The target was a protein-tyrosine-phosphatase from Rachicladosporium.

Target sequence: MGWVDPIPRAPGLHLGGLWALYQPQLMAAANITHVLSVIDFSLYTLNGSEDFLKAQQYTHMIIHIEDDPNENLLQHFEAMTEFIDRGLREGTGVFVHCAMGKSRSAAAAVAYLVWKENVDRDVALAWVCEGRPVCGPNLGFMEQLDVWSRMLKVDVGPERREVYDTWEKGRFRGTAHEWEAREVKARL

Starting binder sequence: MESEETIRAKEEKEEVMQKVGKNSSKEEIEAAIEELEELGHEASYENERIFVEAILRLIELLQQ

Predicted starting complex, target first:
């Protein structure tokens, strides 16, 4: 595991944490032209960071979201997967990151593979972990990846919107302990 | 009141941050960042931000 980890099942897709953005030789070696940041802090308010990042001239999409199972990342999966696919189709590298390259960025990569390769979330996560073993979306994001898979099994439009709306209106929200208890019950 | 897990995370972060400062070499600061990432990988999502904030401070230090 390094700082810019390629995902073998999606040639050109790379995952990592925050630190990789500040290692331009690694980013250039991976031919990164597109960056998807999934983070809860501002990159451009860090002293010196704005000028540094702008100089790299990435096509840069930022999704502001915490690594918290109560957060709604699902609402962004379509835009994120379209962004990733666009960068890869240009024949260049796409870097998807969050703070630690463990949860939010992993969820984005899994969402992309579920959509692109038509596999369930657990197969896609195993493929992501072949490239970056620490990856593991939080329990809420794992639930949302199942909803994403169900959305993808119906036509774009009202039916897909209904799958999303049904989940959104009834979604579980709770403490860390309540999420863990929910996961234990689901296994039984 | 903070959990024991949170107290330990703060102690682990401080142990790393005490190794570096504005007079540290680039390599020393980079090693501290890598150490903080490893700690963050094992932290609960609630405590992960302790290590993220430290990493951000070290990145700012490198860019002076």
């Amino acid at each position: 595991m390094g700082w810019v980890d390629p995902i073998p099942r999606a040639p050109g897709l790379h995952l990592g944490g925050l630190w990789a953005l500040y290692q331009p030789q690694l980013m250039a070696a991976a031919n990164i032209t597109h960056v998807l940041s999934v983070i809860d802090f501002s990159l451009y308010t860090l002293n010196g960071s704005e000028d540094f990042l702008k100089a790299q001239q990435y096509t840069h999409m930022i999704i502001h979201i915490e690594d918290d199972p109560n957060e709604n990342l699902l609402q962004h999966f379509e835009a994120m997967t379209e962004f990733i696919d666009r960068g890869l189709r240009e024949g260049t590298g796409v870097f998807v990151h969050c703070a630690m390259g463990k949860s939010r960025s992993a969820a984005a990569a899994v969402a992309y593979l579920v959509w692109k390769e038509n596999v369930d979330r657990d197969v896609a996560l195993a493929w992501v972990c072949e490239g970056r073993p620490v990856c593991g979306p939080n329990l809420g994001f794992m639930e949302q990846l199942d909803v994403w898979s169900r959305m993808l099994k119906v036509d774009v439009g009202p039916e897909r919107r209904e799958v999303y709306d049904t989940w959104e209106k009834g979604r579980f929200r709770g403490t860390a302990h309540e999420w863990e208890a929910r996961e234990v019950k689901a296994r039984l | 009141m903070e959990s024991e897990e949170t107290i330990r995370a703060k102690e682990e972060k401080e142990e790393v941050m005490q190794k570096v400062g504005k007079n540290s070499s680039k390599e020393e600061i980079e090693a501290a960042i890598e150490e903080l990432e490893e700690l963050g990988h094992e932290a609960s999502y609630e405590n992960e931000r302790i290590f993220v904030e430290a990493i951000l401070r070290l990145i700012e230090l490198l860019q002076q």

All structures and changes in binding described here were predicted, not measured.

## Trial 1: E30M+L56W

Binder E30 lay against target W19, and binder L56 against target L18, F41 and L46. The predicted effect of replacing both was negative. The new side chains kept the same partners, so the contacts explain little, though tryptophan may have been too bulky.

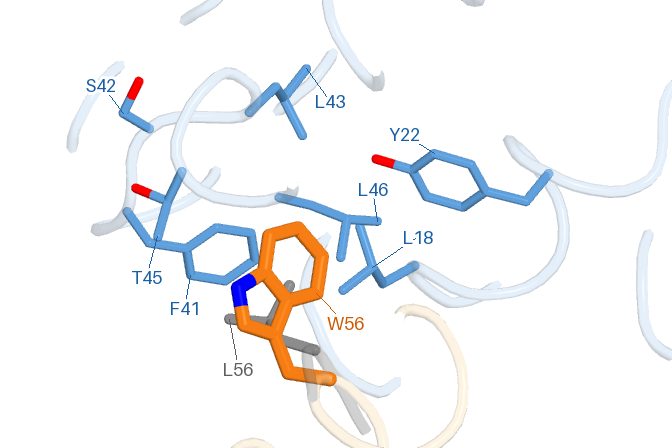
L56W beside target L18, F41 and L46, with the old side chain gray, the new one orange and target residues blue. The close-ups each come from a single predicted structure, whose polar contacts are dashed; some don't hold up in repeat predictions, and the text doesn't count them.

## Trial 2: E48F+E60Q

Binder E48 formed salt bridges with target K102 and R104, while binder E60 hydrogen-bonded to the backbone of target N47. The pair had a strongly negative predicted effect. No reliable complex emerged, perhaps because phenylalanine cannot pair with those positive charges.

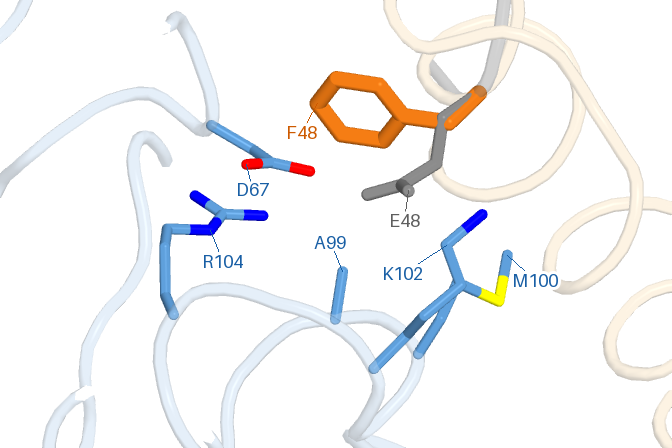
E48F, overlaid on the earlier pose, near target D67, K102 and R104.

## Trial 3: E46T+E60D

Binder E46 only grazed target A176; binder E60 touched target L46 and N47. The predicted effect was neutral, and the incumbent, the best design so far, stayed. T46 remained peripheral and D60 kept the backbone hydrogen bond, which probably explains the tolerance.

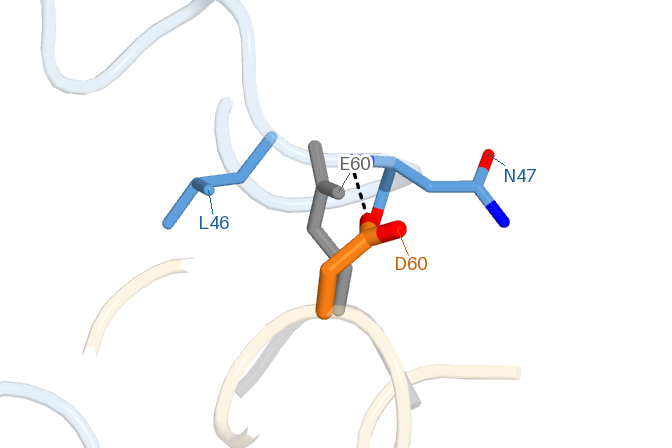
E60D beside target L46 and N47.

## Trial 4: E37W+Y45D

Binder E37 hydrogen-bonded to target W3, and binder Y45 rested on target D68 and P69. Here the predicted effect was negative. W37 reached target W3, G17 and M100, but D45 made almost no contact. Either a bulky ring at 37 or a short acid at 45 could have been costly.

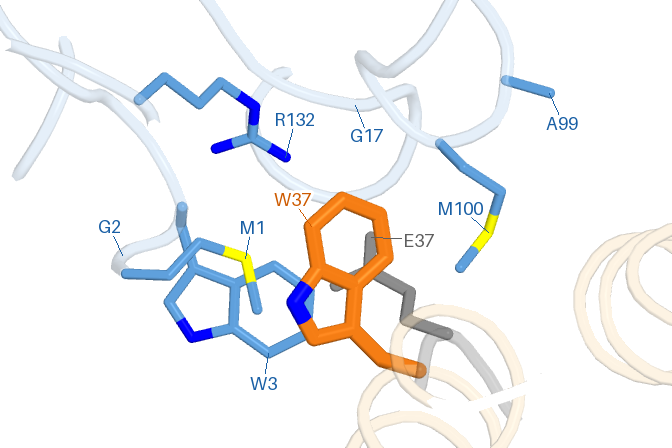
E37W near target W3, G17 and M100.

## Trial 5: E37M+V52F

These mutations replaced binder E37, the partner of target W3, and binder V52, which touched target F41 and A99. The predicted effect was positive, making this the incumbent. M37 nestled among target W3, W19 and M100, while binder F52 added target L18 and M100. Flexible, nonpolar methionine plausibly suited these hydrophobic neighbours, though either mutation could have contributed.

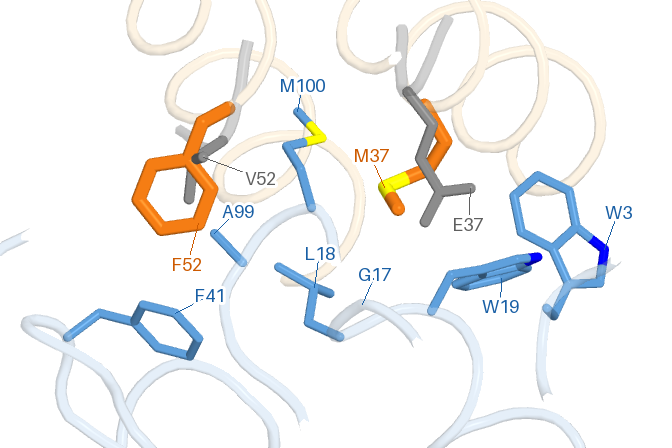
E37M+V52F among target W3, L18, W19, F41 and M100.

## Trial 6: E48D+I59F

Binder E48 paired with target K102, and binder I59 sat against target L18 and Y22. The predicted effect proved negative. D48 kept the salt bridge and F59 added target W19 and L46, so the contacts offer no clear explanation.

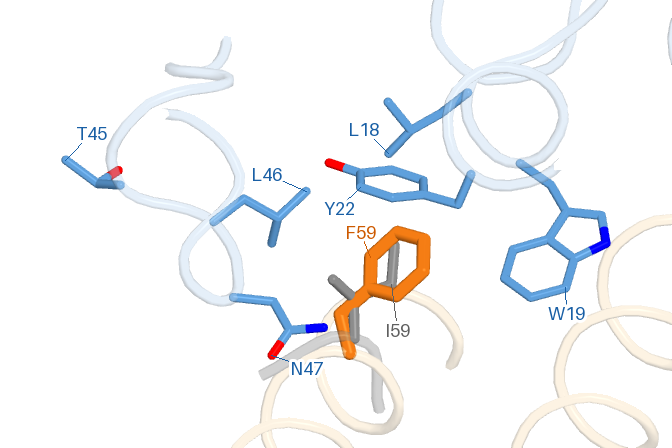
I59F among target L18, W19, Y22 and L46.

## Trial 7: I33F+E46M

Binder I33 leaned on target W19, whereas binder E46 lay at the fringe near target A176. The predicted effect was sharply negative. The complex could not be modelled with confidence; since position 46 had accepted threonine, crowding by F33 is the likelier cause.

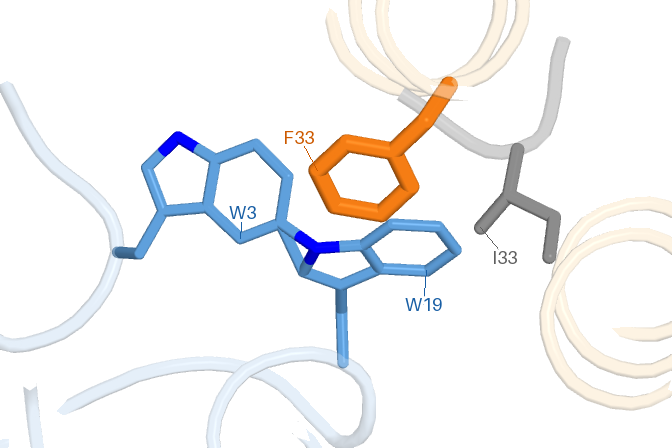
I33F near target W3 and W19.

## Trial 8: E30I+Y45L

Binder E30 contacted target W19, and binder Y45 contacted target P69. With a positive predicted effect, this variant became the incumbent. I30 stayed on W19, while L45 shifted to target K102, S103 and N138. Isoleucine may suit the tryptophan ring better than a charged side chain does, but its contribution was not isolated.

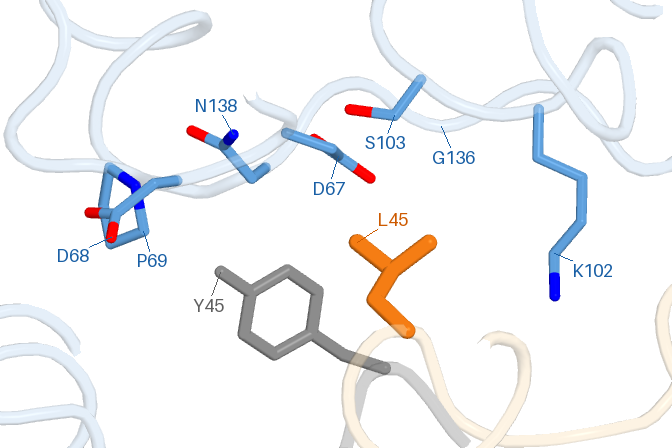
Y45L near target P69, K102, S103 and N138.

## Trial 9: I33R+E34D

Binder I33 and E34 both touched target W19, with E34 also hydrogen-bonding to it and contacting target W3. A large negative effect was predicted. The binder had no dependable placement. Arginine may have disrupted the nonpolar contact, or aspartate may have been too short to reach.

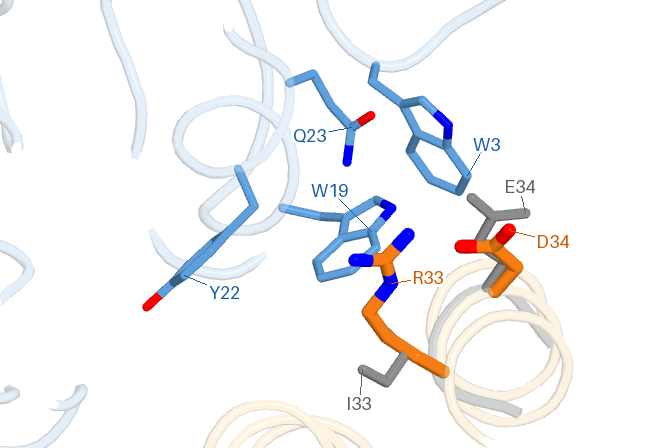
I33R+E34D, overlaid on the earlier pose, near target W3 and W19.

## Trial 10: I55Y+I59W

Binder I55 met target M100, and binder I59 met target W19 and Y22. The predicted effect was strongly negative. No credible arrangement was found, suggesting that two large rings one helical turn apart overfilled the interface.

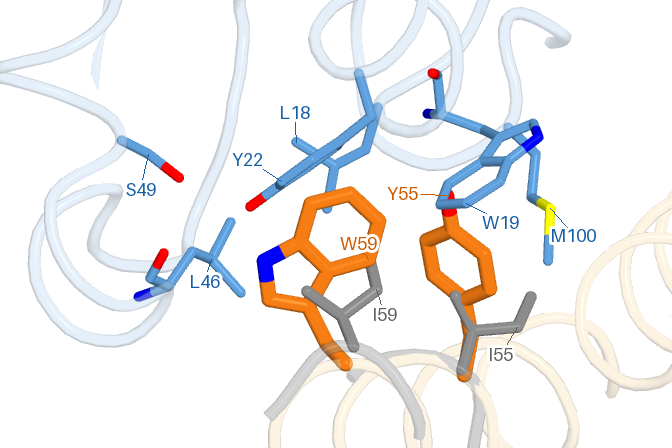
I55Y+I59W, overlaid on the earlier pose, near target W19, Y22 and M100.

## Trial 11: M37S+H41K

Binder M37 spanned target W3, W19 and M100; binder H41 touched target M1, W3 and M100 and hydrogen-bonded to R132. Together the mutations had a large negative predicted effect. S37 retained only W3, and K41 lost M100 and brought positive charge near R132. Lost packing and repulsion may both have mattered.

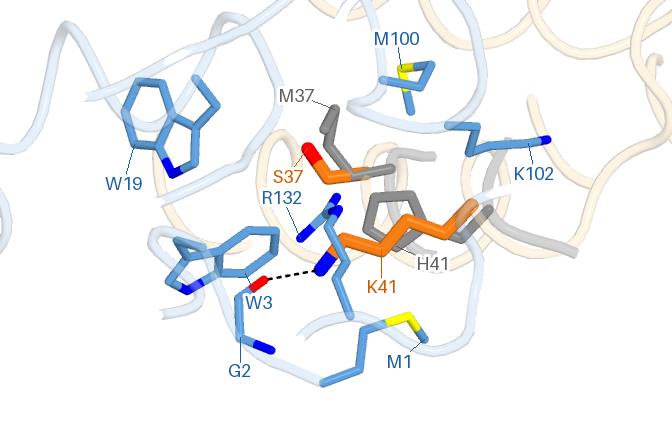
M37S+H41K near target W3, W19, M100 and R132.

## Trial 12: E48D+F52G

Binder E48 paired with target K102, and binder F52 covered target L18, F41, A99 and M100. The predicted effect was markedly negative. D48 preserved the salt bridge, but G52 hardly reached the target. Glycine probably left a cavity and may have destabilized the helix.

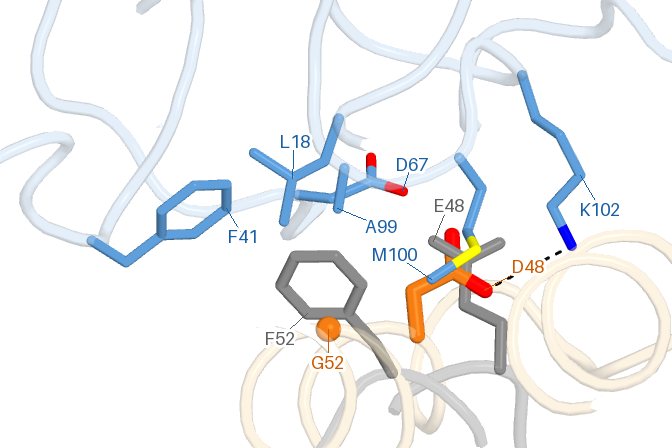
E48D+F52G near target L18, F41, M100 and K102.

## Trial 13: M37W+E38L

Binder M37 sat among target W3, W19 and M100, while binder E38 merely brushed W3. The predicted effect was heavily negative. The modelled complex was unreliable. Tryptophan at 37 had also featured in trial 4, hinting that it fits poorly.

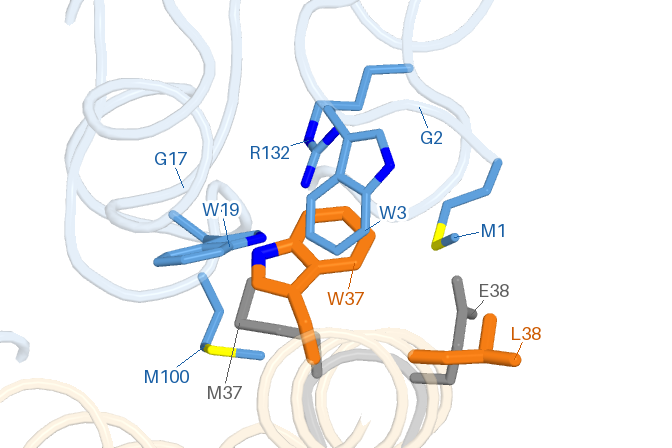
M37W+E38L near target W3, W19 and M100.

## Trial 14: E34Q+F52V

Binder E34 hydrogen-bonded to target W19, and binder F52 contacted target L18, F41, A99 and M100. The predicted effect was neutral, leaving the incumbent in place. Q34 kept the hydrogen bond. V52 held only A99 and M100, but binder I55 and L56 picked up L18 and F41, apparently making the ring dispensable.

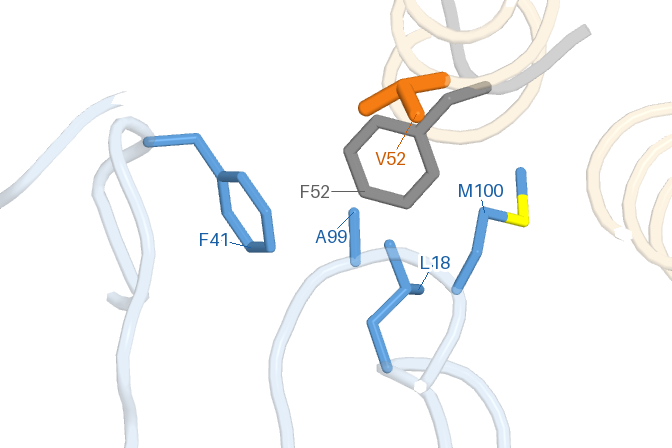
F52V near target L18, F41, A99 and M100.

## Trial 15: M37F+E48Q

Binder M37 contacted target W3, W19 and M100, and binder E48 was salt-bridged to target K102. The prediction showed a large negative effect. No trustworthy complex resulted; the rigid ring, the lost charge or both could have been responsible.

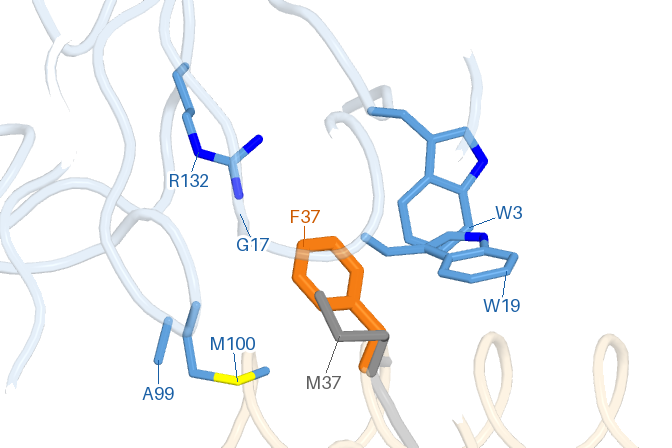
M37F near target W3, W19 and M100.

## Trial 16: F52T+Q63L

Binder F52 lay on target L18, F41, A99 and M100, and binder Q63 hydrogen-bonded to the backbone of target L46. The predicted effect was positive, and both mutations passed into the incumbent. T52 kept F41 and A99, while L63 settled against target Y22, G48, S49 and F52. Leucine's packing against two aromatic residues is a plausible, though unisolated, source of the gain.

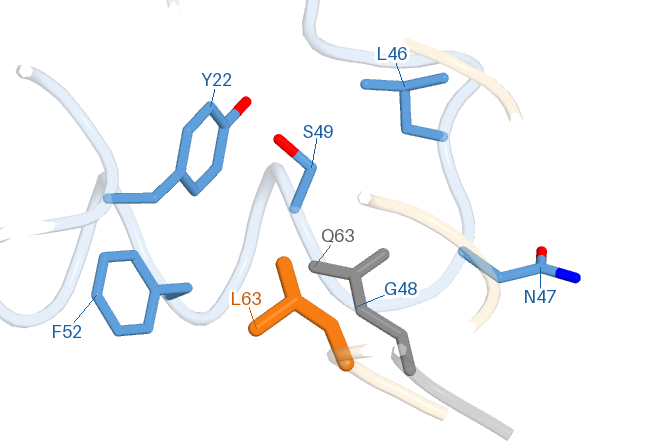
Q63L among target Y22, G48, S49 and F52.

## Trial 17: A43L+I55P

Binder A43, in a loop, hydrogen-bonded through its backbone to target K102; binder I55 touched target L18. The predicted effect came out negative. L43 kept the bond, but P55 made no lasting contact, and proline likely distorted the helix.

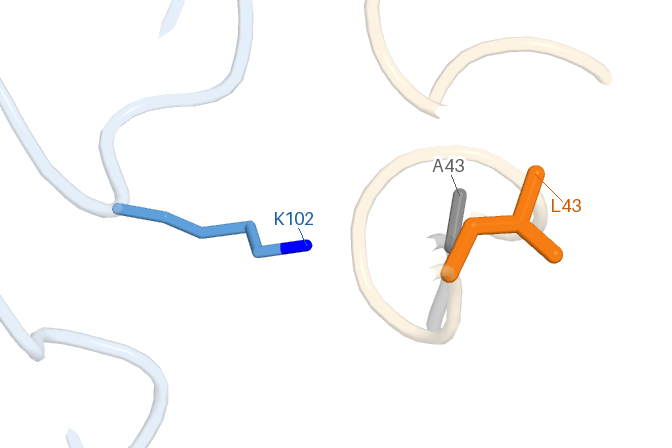
A43L beside target K102.

## Trial 18: E34D+E48K

Binder E34 contacted target W3 and W19, while binder E48 paired with target K102 despite lying near target D67. The predicted effect was strongly negative. D34 scarcely reached the tryptophans. K48 paired with D67 instead, and binder G40 and A43 lost their backbone bonds to K102. The new salt bridge apparently could not offset these losses.

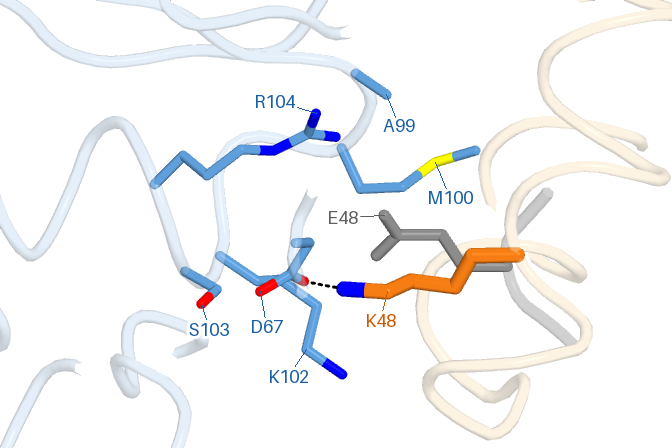
E48K near target D67, K102 and R104.

## The final design

The best design came from trial 16 and differed from the start by E30I+E37M+Y45L+V52T+Q63L. Its predicted binding was far better, with a confidently modelled interface.

Final binder sequence: MESEETIRAKEEKEEVMQKVGKNSSKEEIIAAIEELMELGHEASLENERIFTEAILRLIELLLQ

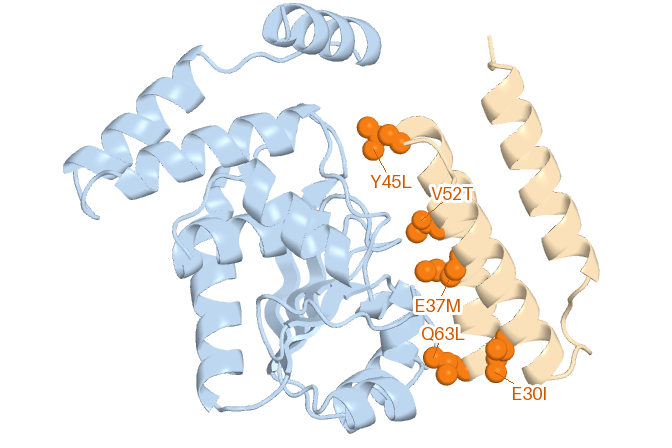
The final complex, with the target pale blue, the binder pale orange and the mutated side chains as orange spheres.

Because mutations came in pairs, preferences at single positions remain inferences. The predictions favored moderately sized nonpolar side chains against the target's hydrophobic surface: binder I30, I33 and L62 on target W19, binder M37 among target W3, W19 and M100, and binder I55, L56 and I59 around target L18. They also favored binder L63 against target Y22 and F52, and leucine at binder 45. Binder position 52 accepted valine, threonine or phenylalanine.

Among polar contacts, the predictions favored glutamate or glutamine at binder 34 for target W19, and binder H41 beside target R132. Target K102 was best served by binder E48 and the backbone of binder residues 40, 41 and 43.

The predictions disfavored variants with aromatic replacements at binder 33, 37, 55, 56 or 59, shortened side chains at 34 or 37, any tested replacement of E48, and glycine or proline within the third helix.